Designing a minibinder against a transglycosylase SLT domain

This site asks a binder to solve several chemical problems at once: pair with the backbone of a β-strand, cover a patch of aliphatic side chains, and accommodate the arginines and lysines around them. The target is a transglycosylase SLT domain-containing protein from Pseudomonadota, and the binder has 67 residues. All structures and binding outcomes here are computed, not measured.

Target sequence: MLSRRFFTLACVFSLSISSAANAIDLRGTEFEKAGYKYDIDPVLLYSVALAESARSSDEFVGKIAPWPWTLRTNTAFYENSKEDAQRKLMSIIKKRGDKTSVDVGLMQVNLKWHSHRVEDVSSLLNIETNLEVGAQILSETIRSAPDDYALGVGRYHHWKDQERARKYGSRVLSIYRKIMDFEERNEE

Starting binder: MIYYEIDANPKSLEEAKKLAEETYDKNLSPFFDKEDSDEKLTADKEDDSLYYTLENDIGEVIIKVKL

Modelled complex:
Amino acid sequence: MLSRRFFTLACVFSLSISSAANAIDLRGTEFEKAGYKYDIDPVLLYSVALAESARSSDEFVGKIAPWPWTLRTNTAFYENSKEDAQRKLMSIIKKRGDKTSVDVGLMQVNLKWHSHRVEDVSSLLNIETNLEVGAQILSETIRSAPDDYALGVGRYHHWKDQERARKYGSRVLSIYRKIMDFEERNEE
Amino acid sequence: MIYYEIDANPKSLEEAKKLAEETYDKNLSPFFDKEDSDEKLTADKEDDSLYYTLENDIGEVIIKVKL
């Protein structure tokens, strides 16, 4: 953990610093890598992560960023470290089984629906793996609704309920637009 | 989901609630629309904090104010 500040956090760190410039820079980040792998705009991927796992910054008052040590059952757990999140995840699995409904990490990947995408479910607390799996899922949901982008994006969170999916997708797209507006204002 | 912690020393529960509301209005409203949200206020004696929560069908915001 210490050695890399979680490469996504280092990548998010470079993006979080952009609050002083009011822009997010995803170049060289794991968001960029996973986004390109699955033909997803890295800013869109970041917007989903922000909708799923945002936490306040210790460094910058008033700022939020996706948090990699986030777990959710019927309540959310924002753990302080990867090690703490691993212990919490294993405790949940031991009590409830490894196909229980628990959302894991930056993209809040749900074990009940997506555990088959990884060999070891604890690897979803690895930032690179979480973003790749999240981007894979998002790519699939977008393709499921080629004529309705808000529905496609929103199916990331609400697969069957189209009204909720469109609401969720519209929220993600609103976040995306606000991030892009910050970038435009700061390029002058 | 947004989890926001405020590390301030408010002098009252009323001041803590106001700080949470101001934080939402100023810092979080671009990322979460509270329209049609259930608003909940909970004091937790064990961690000495006030929790201000907004929840609707697309997500939630939790603002923790340390007392």

In the starting model, the binder's first strand pairs with the target around A54 and S56, its helix approaches target I64 and I175, and a loop lies against target K167 and R171. Mutations are always in the binder. Each candidate is built from, and compared with, the best design so far, which I call the reference.

1. E5D and F31L. Binder E5 forms a salt bridge with target R55, while F31 rests on target L50, I64 and I175. The predicted verdict on this pair is strongly unfavorable. No reliable binding pose emerges. A shorter acid may fall short of R55, and leucine may cover less of the patch, but the effects cannot be separated.

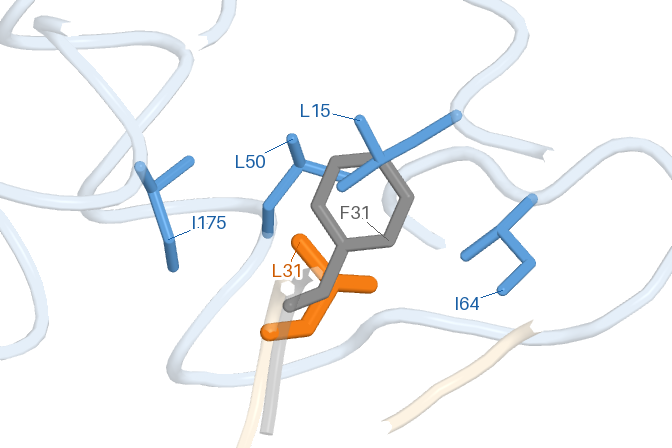
F31L near target L50, I64 and I175, with the old side chain gray, the new one orange and target residues blue. Each close-up shows one of several predicted models, with close polar atoms joined by dashes; a bond that most other predictions lack is treated as absent in the text.

2. I58V. This loop isoleucine lies against target K167, Y168 and R171. Predicted affinity is higher than for the reference, and the candidate replaces it. Valine keeps those contacts and adds a hydrogen bond from its backbone to R171, while binder F31 picks up target N22. Losing a methylene may let the loop settle closer.

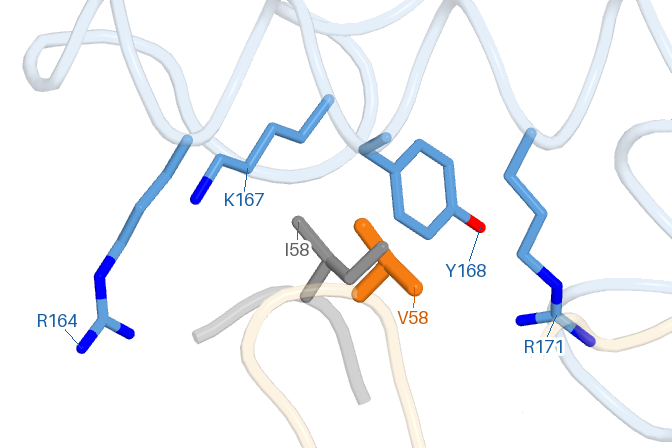
I58V beside target K167, Y168 and R171.

3. F31T. The helix phenylalanine now touches target N22 as well as L50, I64 and I175. The bottom line is much poorer predicted binding. The complex cannot be placed with confidence. As this mutation comes alone, it implicates position 31 directly: threonine is probably too small and polar to cover the patch.

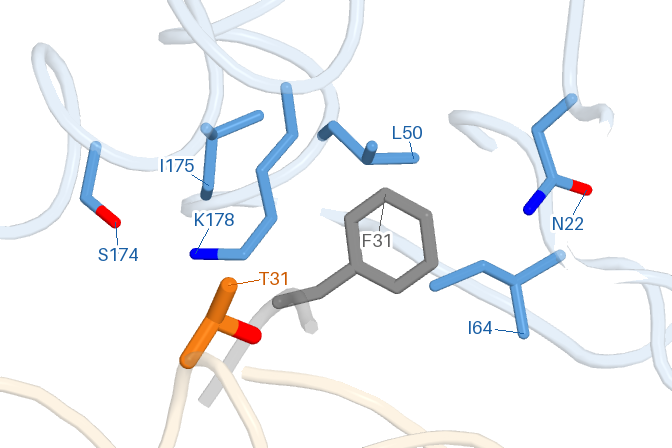
F31T, overlaid on the earlier pose, near target L50, I64 and I175.

4. F31H and D44E. Binder F31 sits on the aliphatic patch, whereas D44, in the second strand, has no lasting target contact. In the modelled complex, this candidate binds far less favorably than the reference. Its pose is unresolved. Histidine's smaller, polar ring seems a poor partner for leucine and isoleucine, although D44E may contribute.

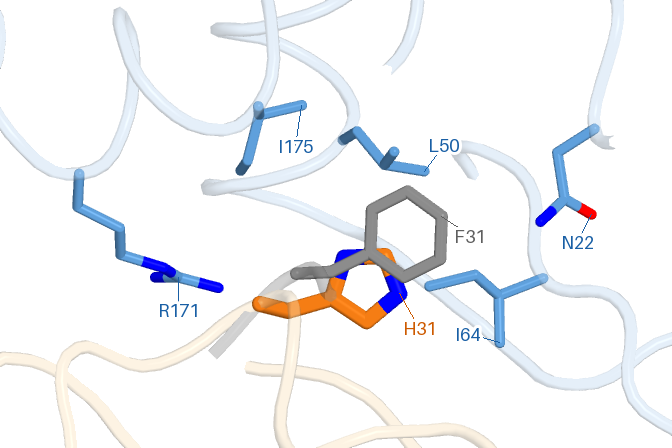
F31H, overlaid on the earlier pose, near target L50, I64, R171 and I175.

5. A43L and V58A. Binder A43 is outside the interface, and V58 contacts target K167, Y168 and R171. Built from the reference, this candidate is predicted to be much the weaker binder. Neither new residue holds a target contact, and the pose shifts: binder I2 leaves target A54 and I64, while F31 reaches target I179. Alanine may be too small to seat the loop, or the added leucine may disturb the binder's fold.

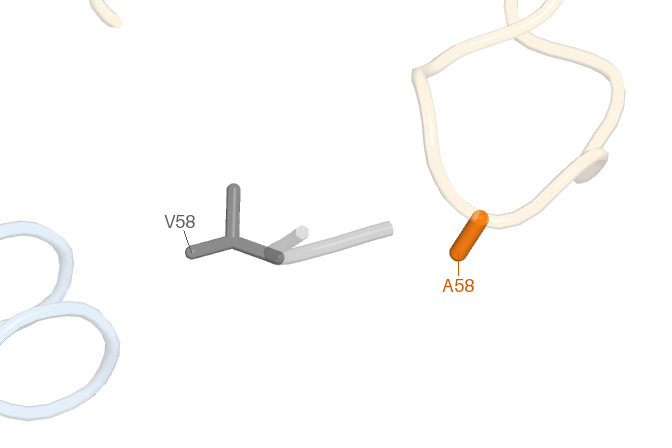
V58A, with the old binder overlaid on the new pose and no target residue near enough to draw.

6. E46V and E60R. Binder E46 is a loop residue with no persistent contact, and E60, in the fourth strand, pairs with target R72. Looking at these mutations, the computed verdict is strongly unfavorable. No dependable pose is found. Putting arginine opposite arginine plausibly turns attraction into repulsion, though E46V is not tested separately.

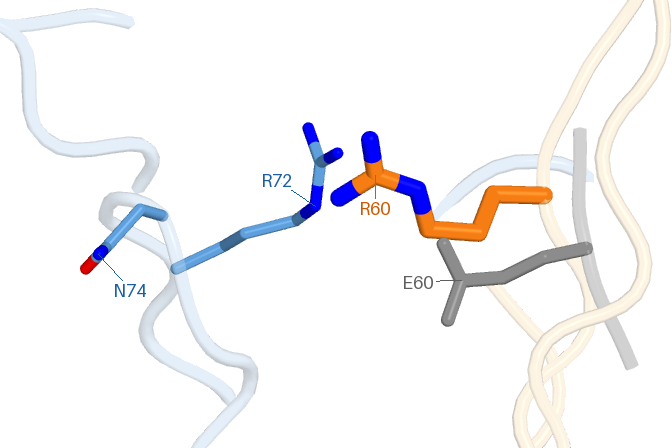
E60R near target R72 and N74.

7. F31Y and F32I. Binder F31 covers target L50, I64 and I175, and neighboring F32 only grazes target R171. Against the reference, predicted affinity is far lower. The model settles on no clear arrangement. Tyrosine's hydroxyl could be costly to bury among aliphatic groups, but the β-branched isoleucine could equally disturb the loop after the helix.

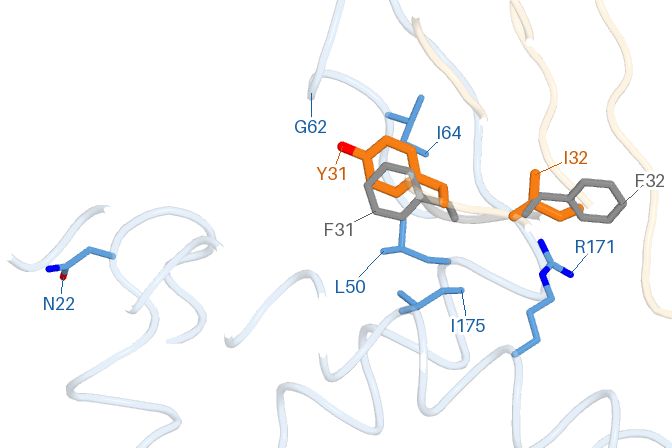
F31Y and F32I near target L50, I64, R171 and I175.

8. I2W and I62M. Binder I2 fits against target A54 and I64, while binder I62, in the fourth strand, makes no regular target contact. The upshot is much poorer computed binding. There is no trustworthy pose to inspect. An indole may crowd the strand pairing, or methionine may alter the binder's own packing.

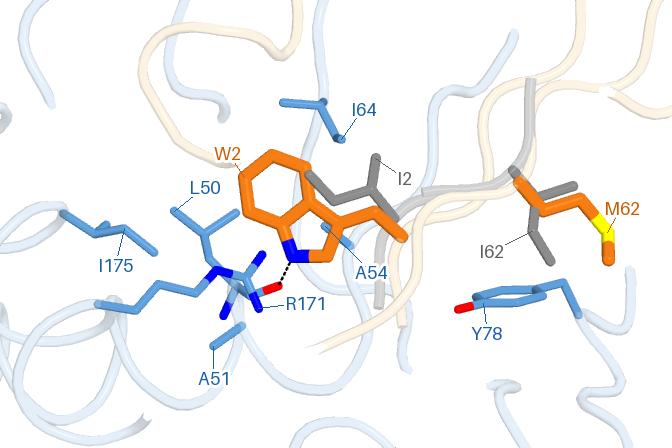
I2W and I62M near target L50, A54, I64 and Y78.

9. Y3M and Y4F. In the binder's first strand, Y3 lies against target R55 and Y78, and Y4 touches target S56, G62 and I64, hydrogen-bonding to the G62 backbone. Modelled with the target, this candidate binds far less favorably than the reference. Methionine preserves the contacts and strand pairing at position 3, but phenylalanine loses G62 altogether. That points toward the missing hydroxyl without clearing Y3M. A new salt bridge from binder D57 to target R164 apparently cannot compensate.

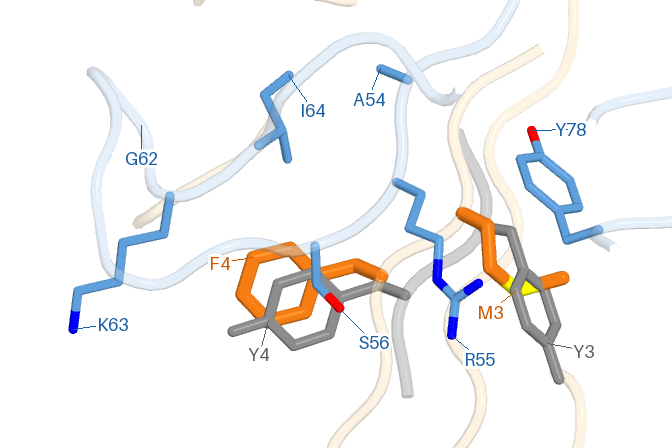
Y3M and Y4F beside target R55, S56, G62, I64 and Y78.

10. D44Q. This second-strand aspartate has no sustained contact with the target. The candidate is predicted to be a much weaker binder than its parent. No convincing pose remains, which the contacts do not explain. Since D44Q alone has this effect, we should be cautious about blaming histidine for candidate 4, where D44 also changes.

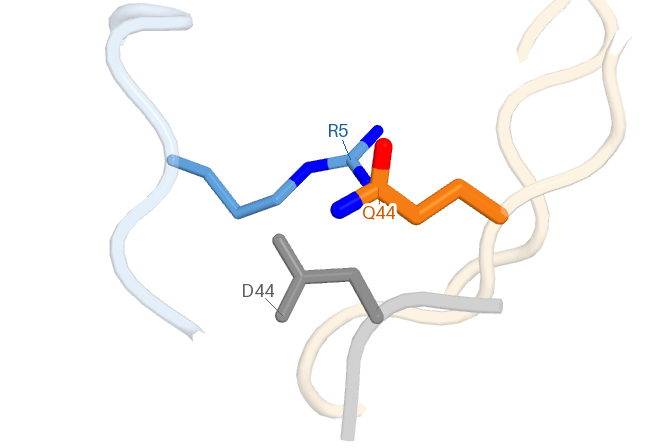
D44Q, overlaid on the earlier pose, with target R5.

11. Y3W and F31W. Binder Y3 touches target R55 and Y78, and F31 touches target N22, L50, I64 and I175. The predicted verdict is favorable, and this becomes the reference, carrying both tryptophans along with V58. W3 keeps the strand pairing and Y78 but gives up R55. W31 loses N22, holds the aliphatic patch and extends to target K178, I179 and F182, while binder V58 lets go of target Y168. The broad, mostly nonpolar indole at 31 is the likelier source of the gain, though neither mutation is isolated.

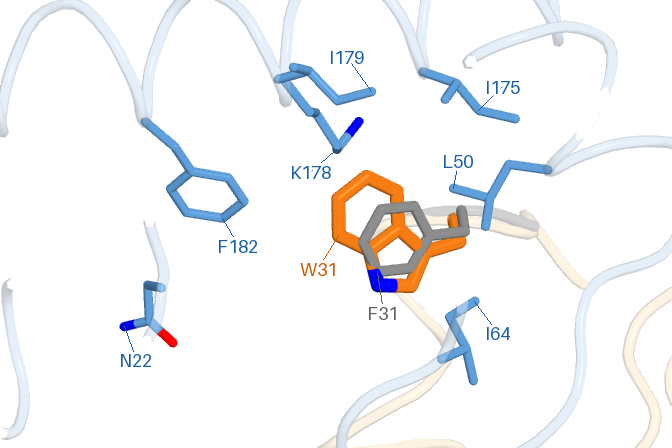
F31W among target L50, I64, I175, K178, I179 and F182.

12. N27Q and E60D. Binder N27, in the helix, touches target G62, and E60 forms the salt bridge to target R72. Computed affinity falls far below that of the reference. Q27 still touches G62, but D60 has no stable partner. Binder W31 also loses target F182 and its backbone hydrogen bond to R171. The shorter acid probably cannot reach R72, suggesting that charge alone is insufficient, although N27Q may share the blame.

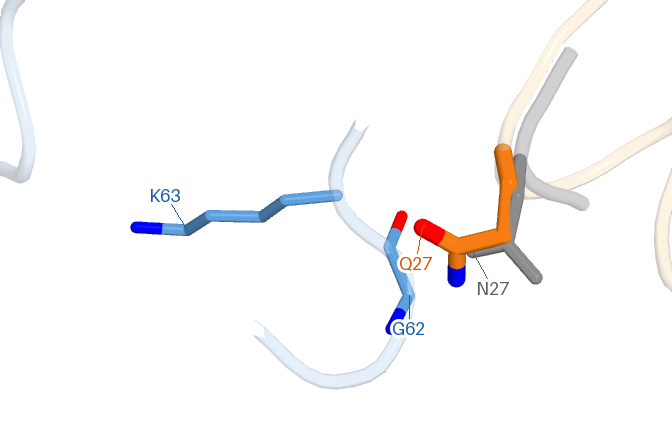
N27Q beside target G62 and K63.

13. E5K and D57T. These binder acids form salt bridges, E5 with target R55 and D57 with target K167. The net result is much poorer predicted binding. The docking becomes uncertain. Reversing one charge and removing another likely spoils the match to this basic surface, but their shares are unknown.

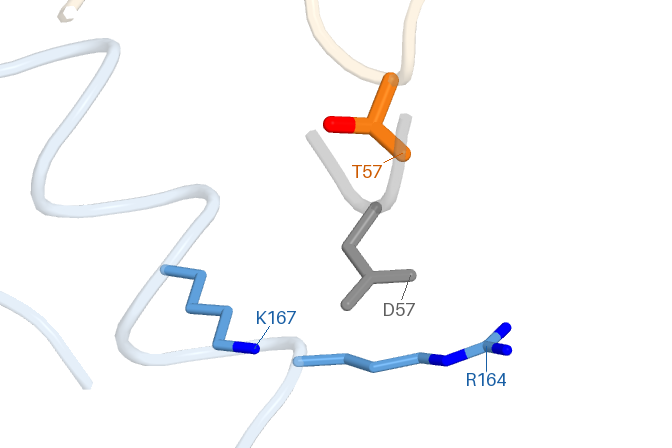
D57T, overlaid on the earlier pose, near target R164 and K167.

14. N27Y and V58T. Binder N27 touches target G62, while V58 lies against target K167 and R171. In the computed complex, this candidate binds more favorably than the reference, and both mutations are carried forward. Y27 spans target V61 and G62, and T58 keeps valine's contacts. Binder D57 gains target R164 and a backbone hydrogen bond to H158, and F32 now rests on target R171, although E5 loses its salt bridge to R55. Tyrosine may cover more of the target loop, and threonine may suit its charged neighbors while keeping valine's shape. Either could account for the gain.

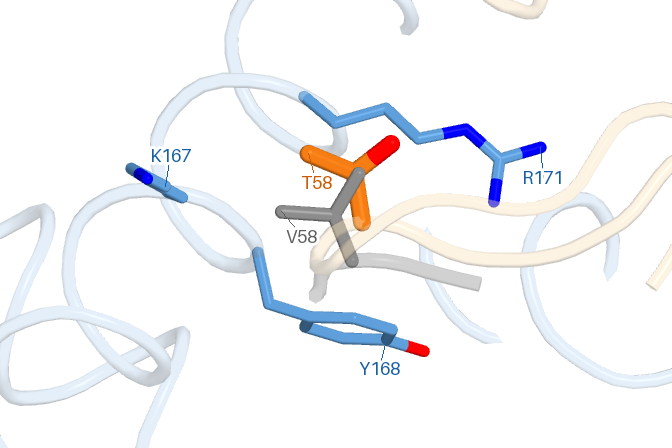
V58T beside target K167, Y168 and R171.

15. L28M. This helix leucine just brushes target I64. Relative to the reference, the candidate is the weaker binder in the prediction. Methionine makes no consistent contact, and binder Y4 abandons target G62 and I64 for target S57 and D58. Leucine may therefore help indirectly, by supporting the position of Y4.

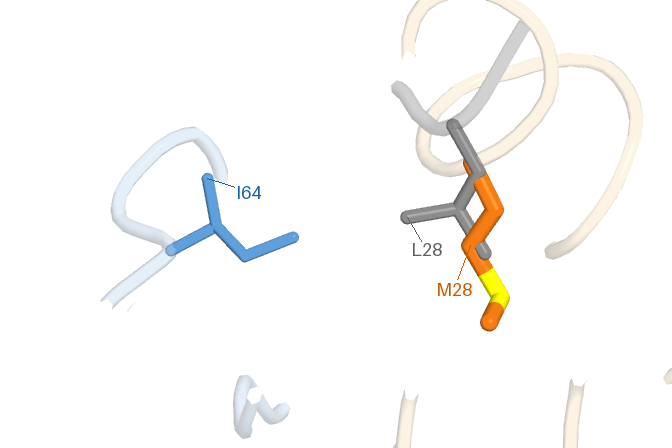
L28M near target I64.

16. F32M and E60Q. Binder F32 rests on target R171, and E60 pairs with target R72. For this combination, the predicted verdict is strongly unfavorable. No pose is well defined. Glutamine keeps glutamate's length without its charge, so a lost salt bridge fits the other candidates at position 60, but removing the ring beside R171 may matter too.

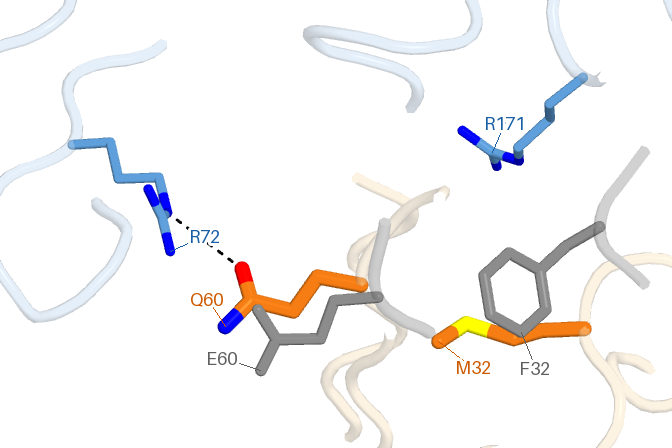
E60Q and F32M near target R72 and R171.

17. E22A. This helix glutamate has no steady partner on the target. Predicted affinity is similar to that of the reference, which stays in place. Alanine makes no lasting contact either, consistent with a position outside the interface. Binder E5 regains target R55, and the P30 backbone hydrogen-bonds to target K178, without an evident benefit.

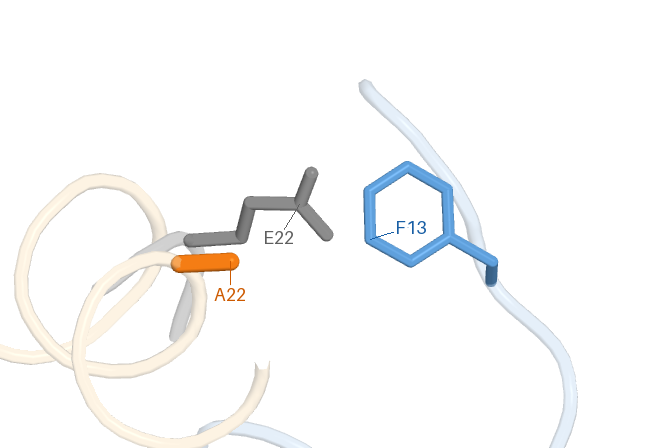
E22A with target F13.

The best design is candidate 14, which differs from the start by Y3W, N27Y, F31W and I58T. Its predicted binding is far better than the starting binder's, and its interface is modelled with confidence.

Final binder: MIWYEIDANPKSLEEAKKLAEETYDKYLSPWFDKEDSDEKLTADKEDDSLYYTLENDTGEVIIKVKL

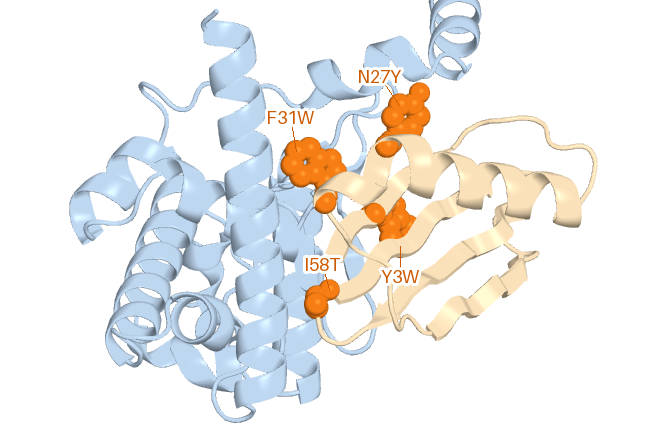
The final complex, with the target pale blue, the binder pale orange and side chains that differ from the start as orange spheres.

For this target, the predictions favor a first strand that pairs with target A54 and S56, with compact, nonpolar I2 against target I64, an aromatic at 3 against target Y78, and Y4 offering its hydroxyl to target G62. In the helix they favor a large, mostly nonpolar aromatic at 31, with tryptophan reaching from target L50 to F182, accompanied by Y27 over target V61 and G62 and by leucine at 28. Facing the basic residues, they favor small, β-branched valine or threonine at 58, D57 toward target R164 and K167, and glutamate's reach and charge at 60 for target R72. Many of these preferences are inferred from paired mutations.

The predictions argue against small or polar side chains at binder position 31, alanine at 58, and positive charges facing the target's arginines. They also discourage assuming that a residue without target contacts is free to change: binder E22 tolerates alanine, but D44 does not tolerate glutamine.